The starting design was a 124-residue nanobody (VHH) that sat with all three CDRs against a mostly helical face of its target, a tetratrico peptide repeat group 5 domain-containing protein from Tumebacillus. Every structure and outcome here was computed, not measured in an assay.

Target sequence, possibly a single domain of the protein: MLSTTYHFLFDVEPALVCAHPDLDGLHCLAERLYQKGKLQQAEQLFLQALAHPELDVHTETKVSVLEHLGLIATRNKLYEDAVQYFELALQAIDQA

Starting nanobody: DVQLVESGGGLVHPGGSLRLSCAASGRTSNIMTMGWFRQAPGKDREFVAAIKRSGDSTYYADSVQGRFTISRDNDKNSVYLQMNSLKPEDTAVYYCAATYGLRGVPEPETYFYWGRGTQVTVSS

Predicted complex (target, then binder):
């Protein structure tokens, strides 16, 4: 995880860097990249957040990550795949 | 996290068949793509086949197209590789891999979790 964090910081504009540690930092940066239209970079960070060991205890973050991945897939016209992410987001809400 | 355990490797004559299995356990509910890679001695790890959670979408390397079939059993959290018409150049350690992503399917960097591998040897 430390090397992944340094990699993300090296590839982004200073204005996009988030001060939050660990999972919250990954999520914050991914959302900013998404809002700026850098979808491939945002996708990579959202996937790293899904792999984060603490994600399952942070339901709101997990739902946000899955929903953004669904939205990115939709924008890439991967509609069947997008549905899978949205269904997982609903399951996370139901299990909370 | 996610643990992947391969089985079904072995020694087989050219033209023969083997079926590899990979069982996933742990945080498996978010896995979107599972696949197989292989590595022969002195070579880079190479993509073999993958299957997405949705729609039974499958992907194959050109070298195995038409000979290998990947399938998935979501109830058992397992993926299988049926390998037919095996050739000596198919000799390798076969690795199961899993990711939460949908893109970059043939790229090993896309996969977050890897099994220990199972040896397949095709020899006279």
């Amino acid at each position: 995880m430390l090397s992944t964090t340094y990699h993300f910081l090296f590839d982004v504009e200073p204005a996009l860097v988030c001060a939050h540690p660990d999972l919250d930092g990954l999520h914050c940066l991914a959302e900013r990249l998404y809002q700026k239209g850098k979808l491939q970079q945002a996708e990579q960070l959202f996937l790293q957040a899904l792999a984060h060991p603490e994600l399952d205890v942070h339901t709101e973050t997990k739902v946000s990550v899955l929903e953004h991945l669904g939205l990115i897939a939709t924008r890439n016209k991967l509609y069947e795949d997008a549905v899978q992410y949205f269904e997982l987001a609903l399951q996370a809400i139901d299990q909370a | 996290d996610v643990q992947l355990v391969e089985s079904g490797g072995g020694l087989v004559h050219p033209g023969g068949s083997l079926r590899l299995s990979c069982a996933a356990s742990g945080r498996t509910s978010n896995i979107m793509t599972m696949g197989w890679f292989r590595q022969a001695p002195g070579k880079d790890r190479e993509f073999v086949a993958a299957i997405k959670r949705s729609g039974d979408s499958t992907y194959y390397a050109d070298s195995v197209q038409g000979r290998f079939t990947i399938s998935r059993d979501n109830d058992k959290n397992s993926v299988y590789l049926q390998m037919n018409s095996l050739k000596p150049e198919d000799t390798a350690v076969y690795y199961c891999a899993a990711t939460y992503g949908l893109r970059g399917v043939p790229e090993p960097e896309t996969y977050f979790y890897w099994g220990r591998g199972t040896q397949v040897t095709v020899s006279s």

Numbering runs sequentially along each chain, with no antibody scheme. In the binder's CDR1, Arg27 paired with target Asp56, while Asn30 and Met32 lay against Leu88. In CDR2, Lys52 formed a salt bridge with target Asp81, and Arg53 hydrogen-bonded to Gln84. CDR3 placed Tyr100, Leu102 and Phe112 across a patch that included target Leu47, Leu50, Ala51 and Tyr85, and its Arg103 paired with Glu43. Each round was compared with the best design so far, called the reference.

Round 1 tried S54L in CDR2, and predicted binding was weaker. Ser54 had only grazed target Glu80, Asp81 and Gln84. Leucine packed against Gln84, but the binder's Arg53 lost both its hydrogen bond and its packing there. The larger side chain seems to have displaced a more useful neighbour.

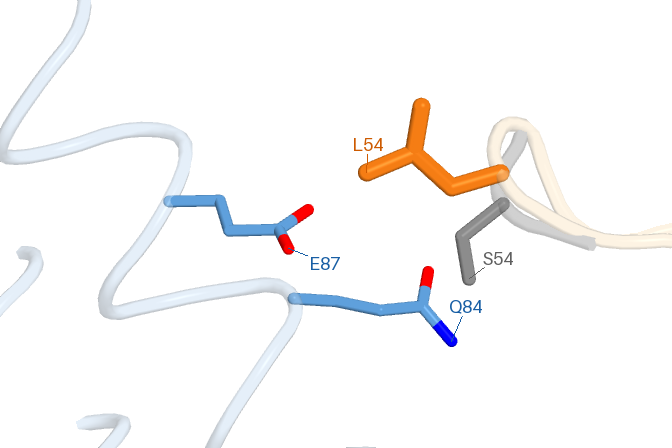
S54L near target Gln84 and Glu87, with the old binder laid onto the new pose, the old side chain gray, the new one orange and target residues blue. Only one of the repeated predictions is pictured each time, with dashes for its possible hydrogen bonds; the discussion ignores those that don't recur across predictions.

In round 2, R103Y in CDR3 sent computed binding down. Arg103 had made the salt bridge to target Glu43, which a neutral tyrosine cannot form. The variant had no reliable pose, so the lost charge pair is only a likely explanation.

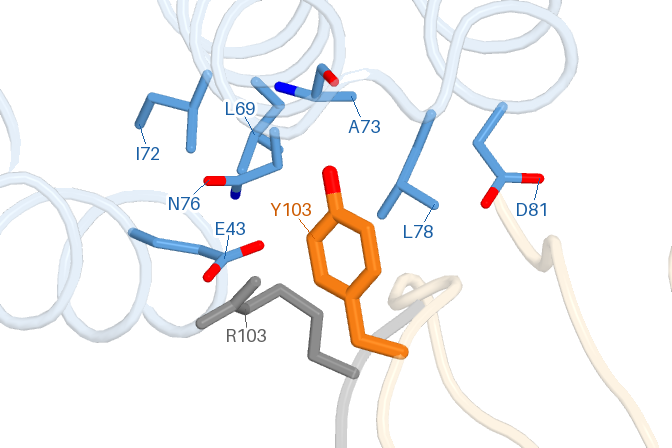
R103Y among target Glu43, Leu69, Ile72, Ala73, Asn76, Leu78 and Asp81.

Round 3 put R103N at the same position, and the predicted effect was strongly negative. Again the binder could not be placed with confidence. Asparagine is short and uncharged, suggesting that polarity alone could not replace arginine's reach and attraction to target Glu43.

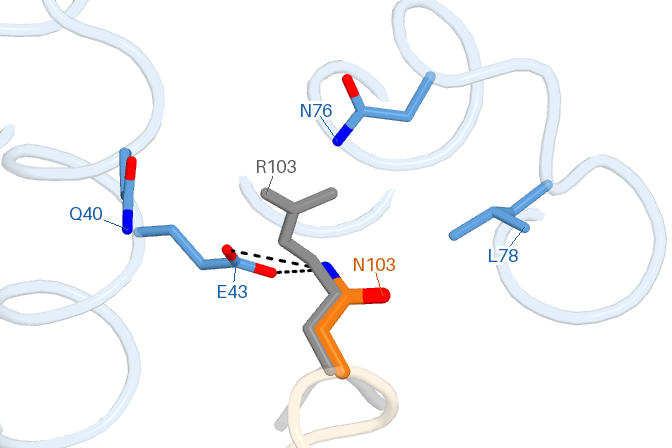
R103N with target Gln40, Glu43, Asn76 and Leu78.

With S54K in round 4, the modelled interaction got weaker. Unlike the small serine, lysine packed against target Gln84 and reached Glu87 for a salt bridge. As with leucine, however, binder Arg53 lost its hold on Gln84, and the new charge pair apparently did not cover that cost.

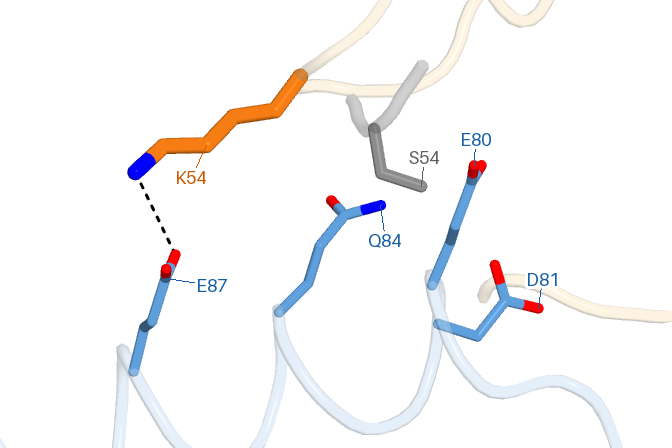
S54K beside target Glu80, Asp81, Gln84 and Glu87.

Round 5 changed that arginine itself with R53Q, and predicted binding was much weaker. Arg53 had both hydrogen-bonded to target Gln84 and lain against it, whereas the variant gave no trustworthy pose. Glutamine can also donate hydrogen bonds, so arginine's length or charge may have mattered.

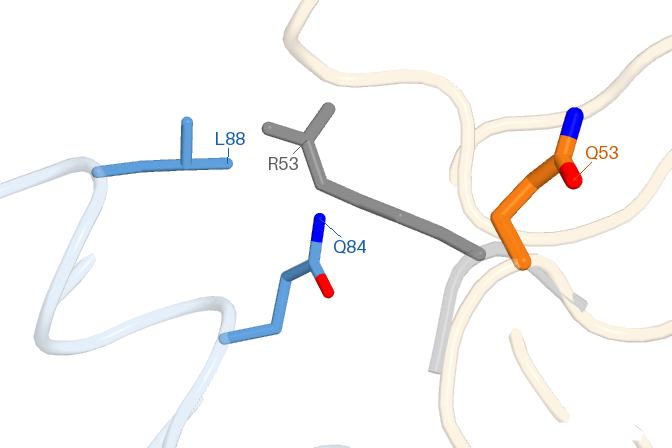
R53Q with target Gln84 and Leu88.

Y100N, in round 6, had a negative predicted effect. In CDR3, Tyr100 had covered target Leu50 and Ala51 while its backbone hydrogen-bonded to Tyr85. The new placement was uncertain, but a small polar amide is plausibly a poor partner for those two nonpolar side chains.

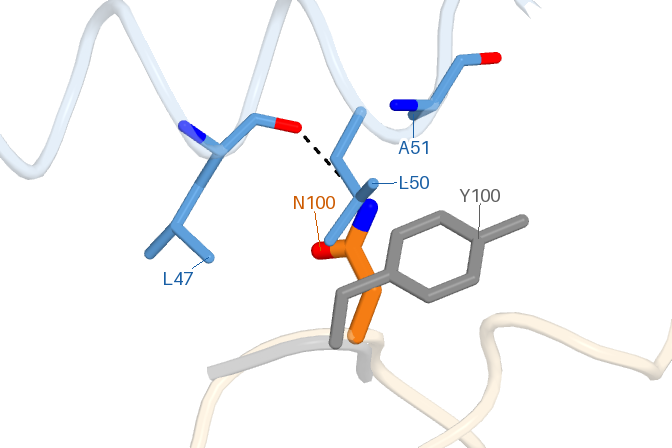
Y100N near target Leu47, Leu50 and Ala51.

Round 7 moved one residue along to G101N, and computed binding went down sharply. Gly101 had made only glancing contact with target Leu47 and Tyr85, and no dependable pose emerged without it. Glycine fits tight spaces and allows unusual backbone angles, either of which this loop may have needed.

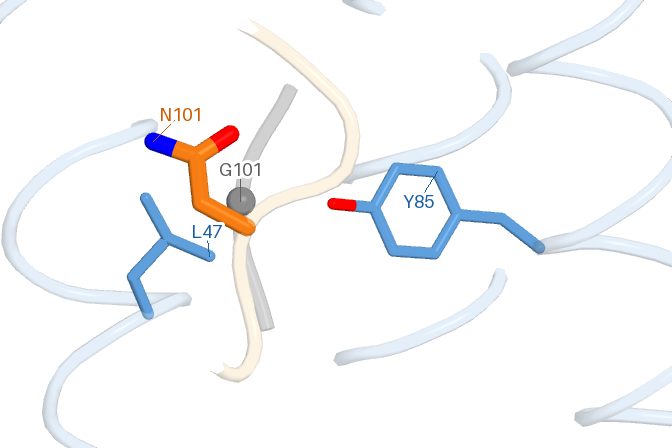
G101N with target Leu47 and Tyr85.

In round 8, R27K in CDR1 left predicted binding about the same. Lysine kept the salt bridge to target Asp56 but lacked arginine's hydrogen bond to the Leu50 backbone, suggesting that charge was the main contribution. The mutation was not carried forward.

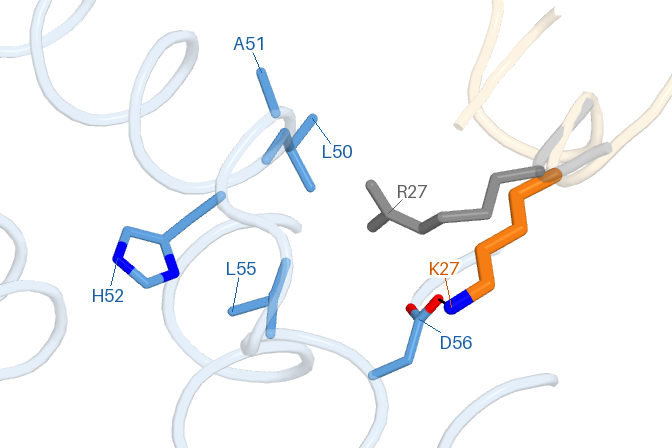
R27K alongside target Leu50, Ala51, His52, Leu55 and Asp56.

Round 9 tested S54H, which weakened the modelled interaction. Histidine leaned on target Gln84, where serine had hardly touched, and binder Arg53 again lost its hydrogen bond and packing. Three chemically different replacements had now produced the same loss, pointing to size as the problem.

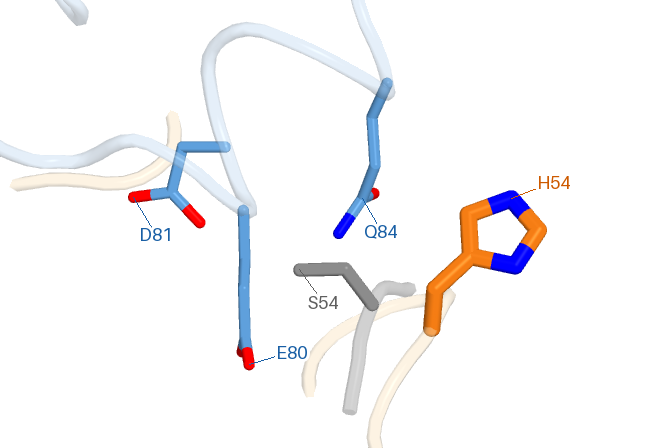
S54H next to target Glu80, Asp81 and Gln84.

For G101I in round 10, the predicted effect was strongly negative. A branched hydrophobe replaced the glycine that had skimmed target Leu47 and Tyr85, and the pose became unreliable. Since polar and nonpolar substitutions both fared badly, limited room or backbone geometry seemed the likelier cause.

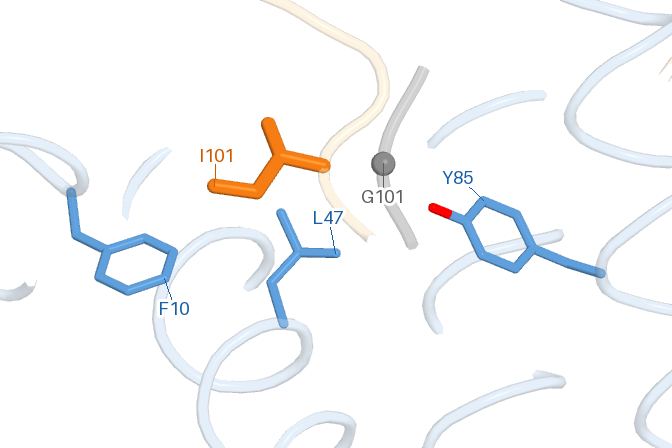
G101I with target Phe10, Leu47 and Tyr85.

Round 11 introduced Y100I, and predicted binding was far weaker. No convincing pose remained to show what became of tyrosine's contacts with target Leu50, Ala51 and Tyr85. Being hydrophobic was evidently not enough. Isoleucine branches right beside the backbone, which may have distorted the loop.

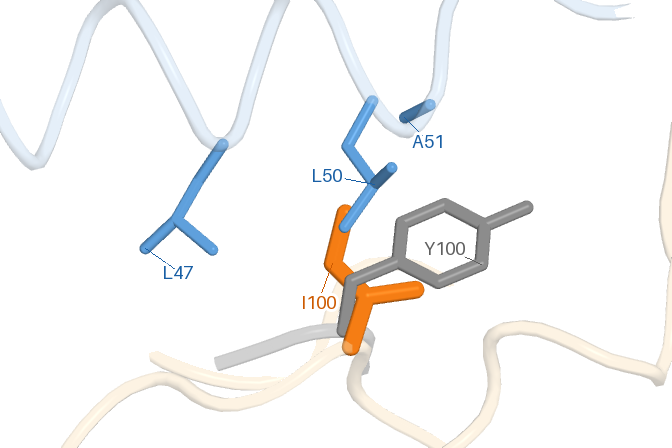
Y100I beside target Leu47, Leu50 and Ala51.

In round 12, F112L in CDR3 lowered computed binding. The phenylalanine ring had spanned target Leu47, Gln48 and Ala51, while leucine merely brushed Ala51 and was probably too small to cover the patch. Binder Arg53 also lost its contacts with Gln84, hinting at a shift elsewhere in the interface.

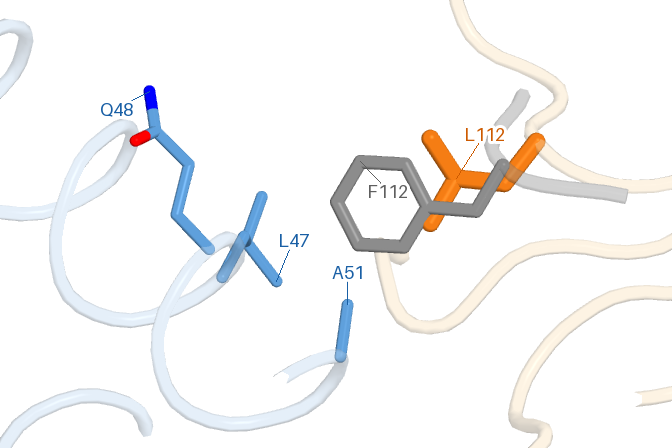
F112L with target Leu47, Gln48 and Ala51.

Round 13 tried Y100L, and the modelled interaction got stronger. Leucine preserved the packing against target Leu50 and Ala51 and the backbone hydrogen bond to Tyr85. Elsewhere, binder Asn30 gained contact with Leu50 and Arg103 packed against Glu43, while Phe112 let go of Gln48. Leucine is nonpolar, smaller than tyrosine and branched farther out than isoleucine, so it may have let the loops settle better. This design became the reference.

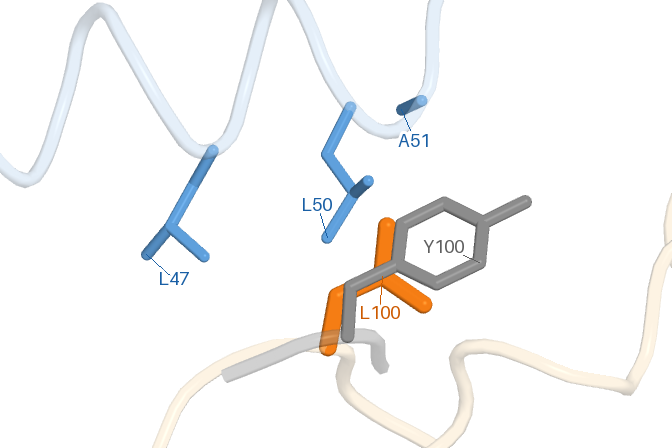
Y100L near target Leu47, Leu50 and Ala51.

On that background, M32P in round 14 made predicted binding much weaker. Met32 in CDR1 had rested on target Gln84 and Tyr85, and the variant could not be positioned reliably. Proline has less reach and constrains the backbone, and either could have contributed.

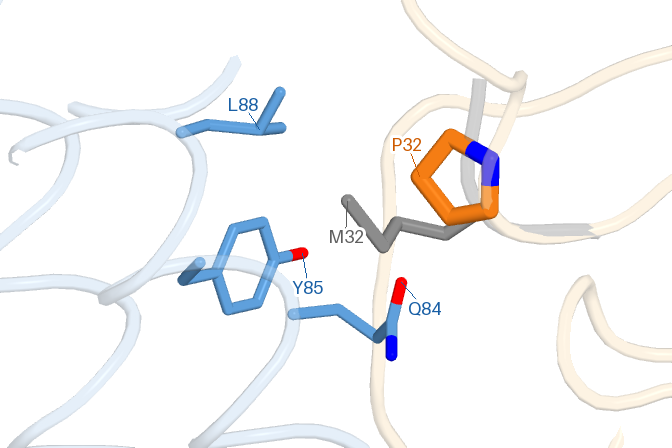
M32P with target Gln84, Tyr85 and Leu88, the variant laid onto the earlier design's pose.

Round 15 made the more conservative M32L, and computed binding also dropped steeply, with no well-defined pose. Leucine kept the hydrophobic character, so the fit against target Gln84 and Tyr85 probably depended on methionine's flexible, unbranched shape.

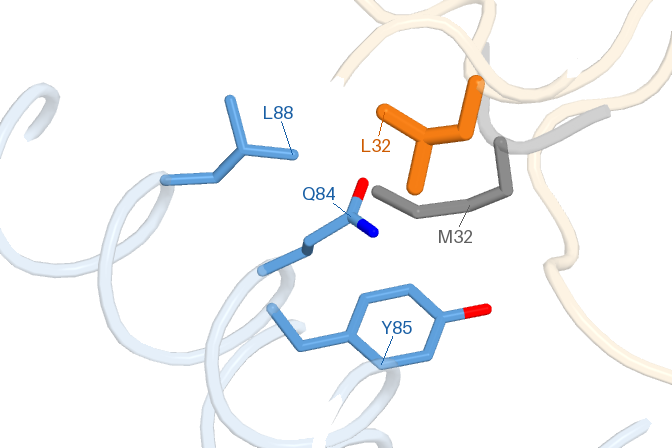
M32L beside target Gln84, Tyr85 and Leu88.

R53M in round 16 had a large negative predicted effect. Where arginine had bonded to and packed against target Gln84, methionine found no lasting contact. Binder Ser54 also lost a hydrogen bond it made to Asp81 in the reference, and Arg103 lost its packing on Glu43, although Leu102 picked up Ala73. Together with R53Q, this suggested a need for arginine's combination of reach, charge and hydrogen bonding.

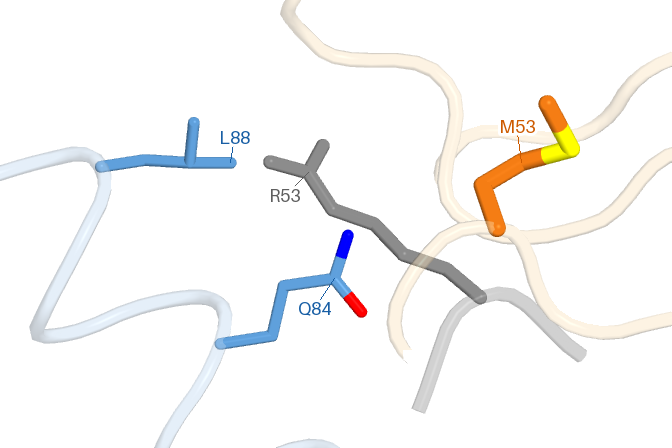
R53M near target Gln84 and Leu88.

Round 17 brought N30Y into CDR1, and computed binding went up. Asn30 had packed only against target Leu50. Tyrosine lay against Leu50, Leu66 and Leu88 and hydrogen-bonded to Asp56 and Lys62, as might suit a ring with a polar tip on a nonpolar patch with a charged rim. Binder Arg27 lost a hydrogen bond to the Ala51 backbone, and Arg53 its packing on Gln84. N30Y joined Y100L in the reference.

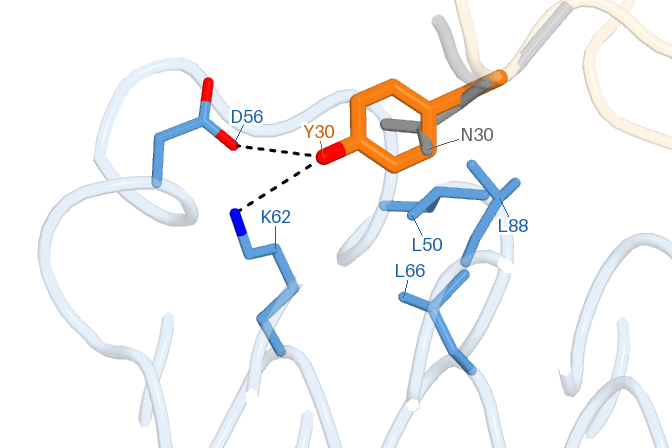
N30Y among target Leu50, Asp56, Lys62, Leu66 and Leu88.

With L102V in round 18, predicted binding was stronger. This CDR3 leucine had touched target Leu78, Asp81 and Tyr85, and valine kept the latter two. Meanwhile binder Lys52 gained packing against Asp81, and Arg53 regained it against Gln84. Trimming the side chain may have let CDR2 sit closer, and the mutation was kept.

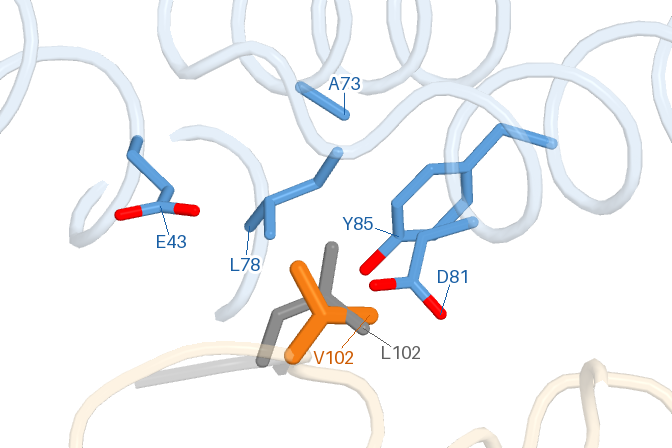
L102V with target Glu43, Ala73, Leu78, Asp81 and Tyr85.

Round 19 was the reversion Y30N, and the modelled interaction was essentially unchanged. Asparagine kept target Leu50 but gave up the packing on Lys62, Leu66 and Leu88 and the hydrogen bond to Lys62. Binder Arg27 gained hydrogen bonds to the backbones of Ala51 and His52, which may have compensated. Tyrosine's advantage was therefore less clear with Val102 present, though the reference retained it.

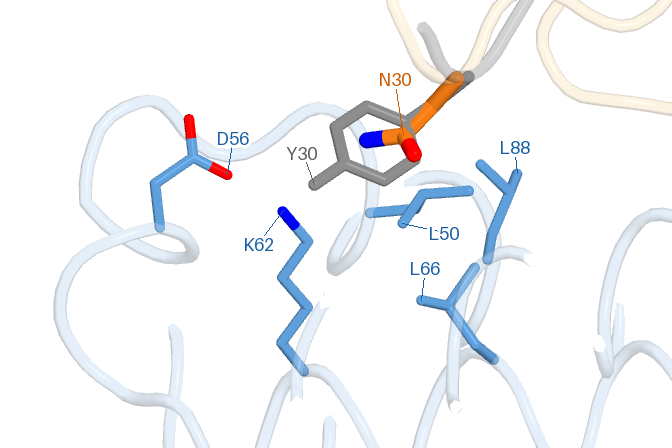
Y30N among target Leu50, Asp56, Lys62, Leu66 and Leu88.

The best design overall was N30Y+Y100L+L102V, with a confidently modelled interface and much stronger predicted binding than the start.

Final nanobody: DVQLVESGGGLVHPGGSLRLSCAASGRTSYIMTMGWFRQAPGKDREFVAAIKRSGDSTYYADSVQGRFTISRDNDKNSVYLQMNSLKPEDTAVYYCAATLGVRGVPEPETYFYWGRGTQVTVSS

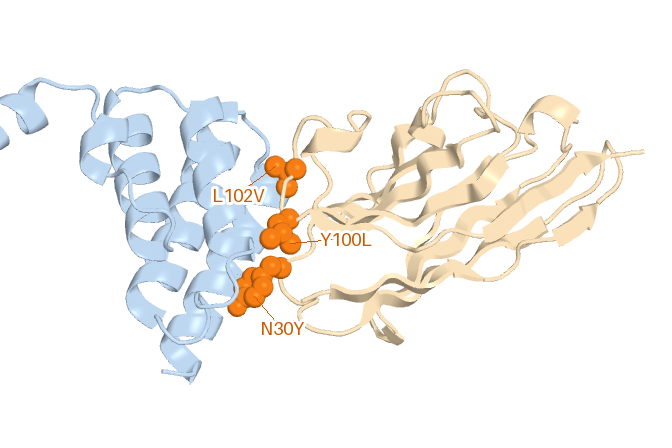
The whole final complex, with the target pale blue, the binder pale orange and the side chains of N30Y+Y100L+L102V as orange spheres.

Against this target, the predictions favored nonpolar side chains of particular shapes: binder Leu100 on target Leu50 and Ala51, Phe112 on Leu47 and Ala51, Met32 on Gln84 and Tyr85, and a compact Val102 on Asp81 and Tyr85. Binder Tyr30 extended the coverage to target Leu66 and Leu88, although asparagine did about as well in the final background.

Around that packing they favored positive residues, with binder Arg103 facing target Glu43, Arg53 holding Gln84, and either arginine or lysine at position 27 for Asp56. Binder Lys52 paired with Asp81 but was never varied, so its importance was untested.

They disfavored bulk in place of the binder's Ser54 or Gly101, neutral replacements for Arg53 or Arg103, asparagine or isoleucine at 100, proline or leucine at 32, and leucine at 112. Extra contacts at the mutated residue were an unreliable guide to predicted binding, and were best read alongside what its neighbours gained or lost.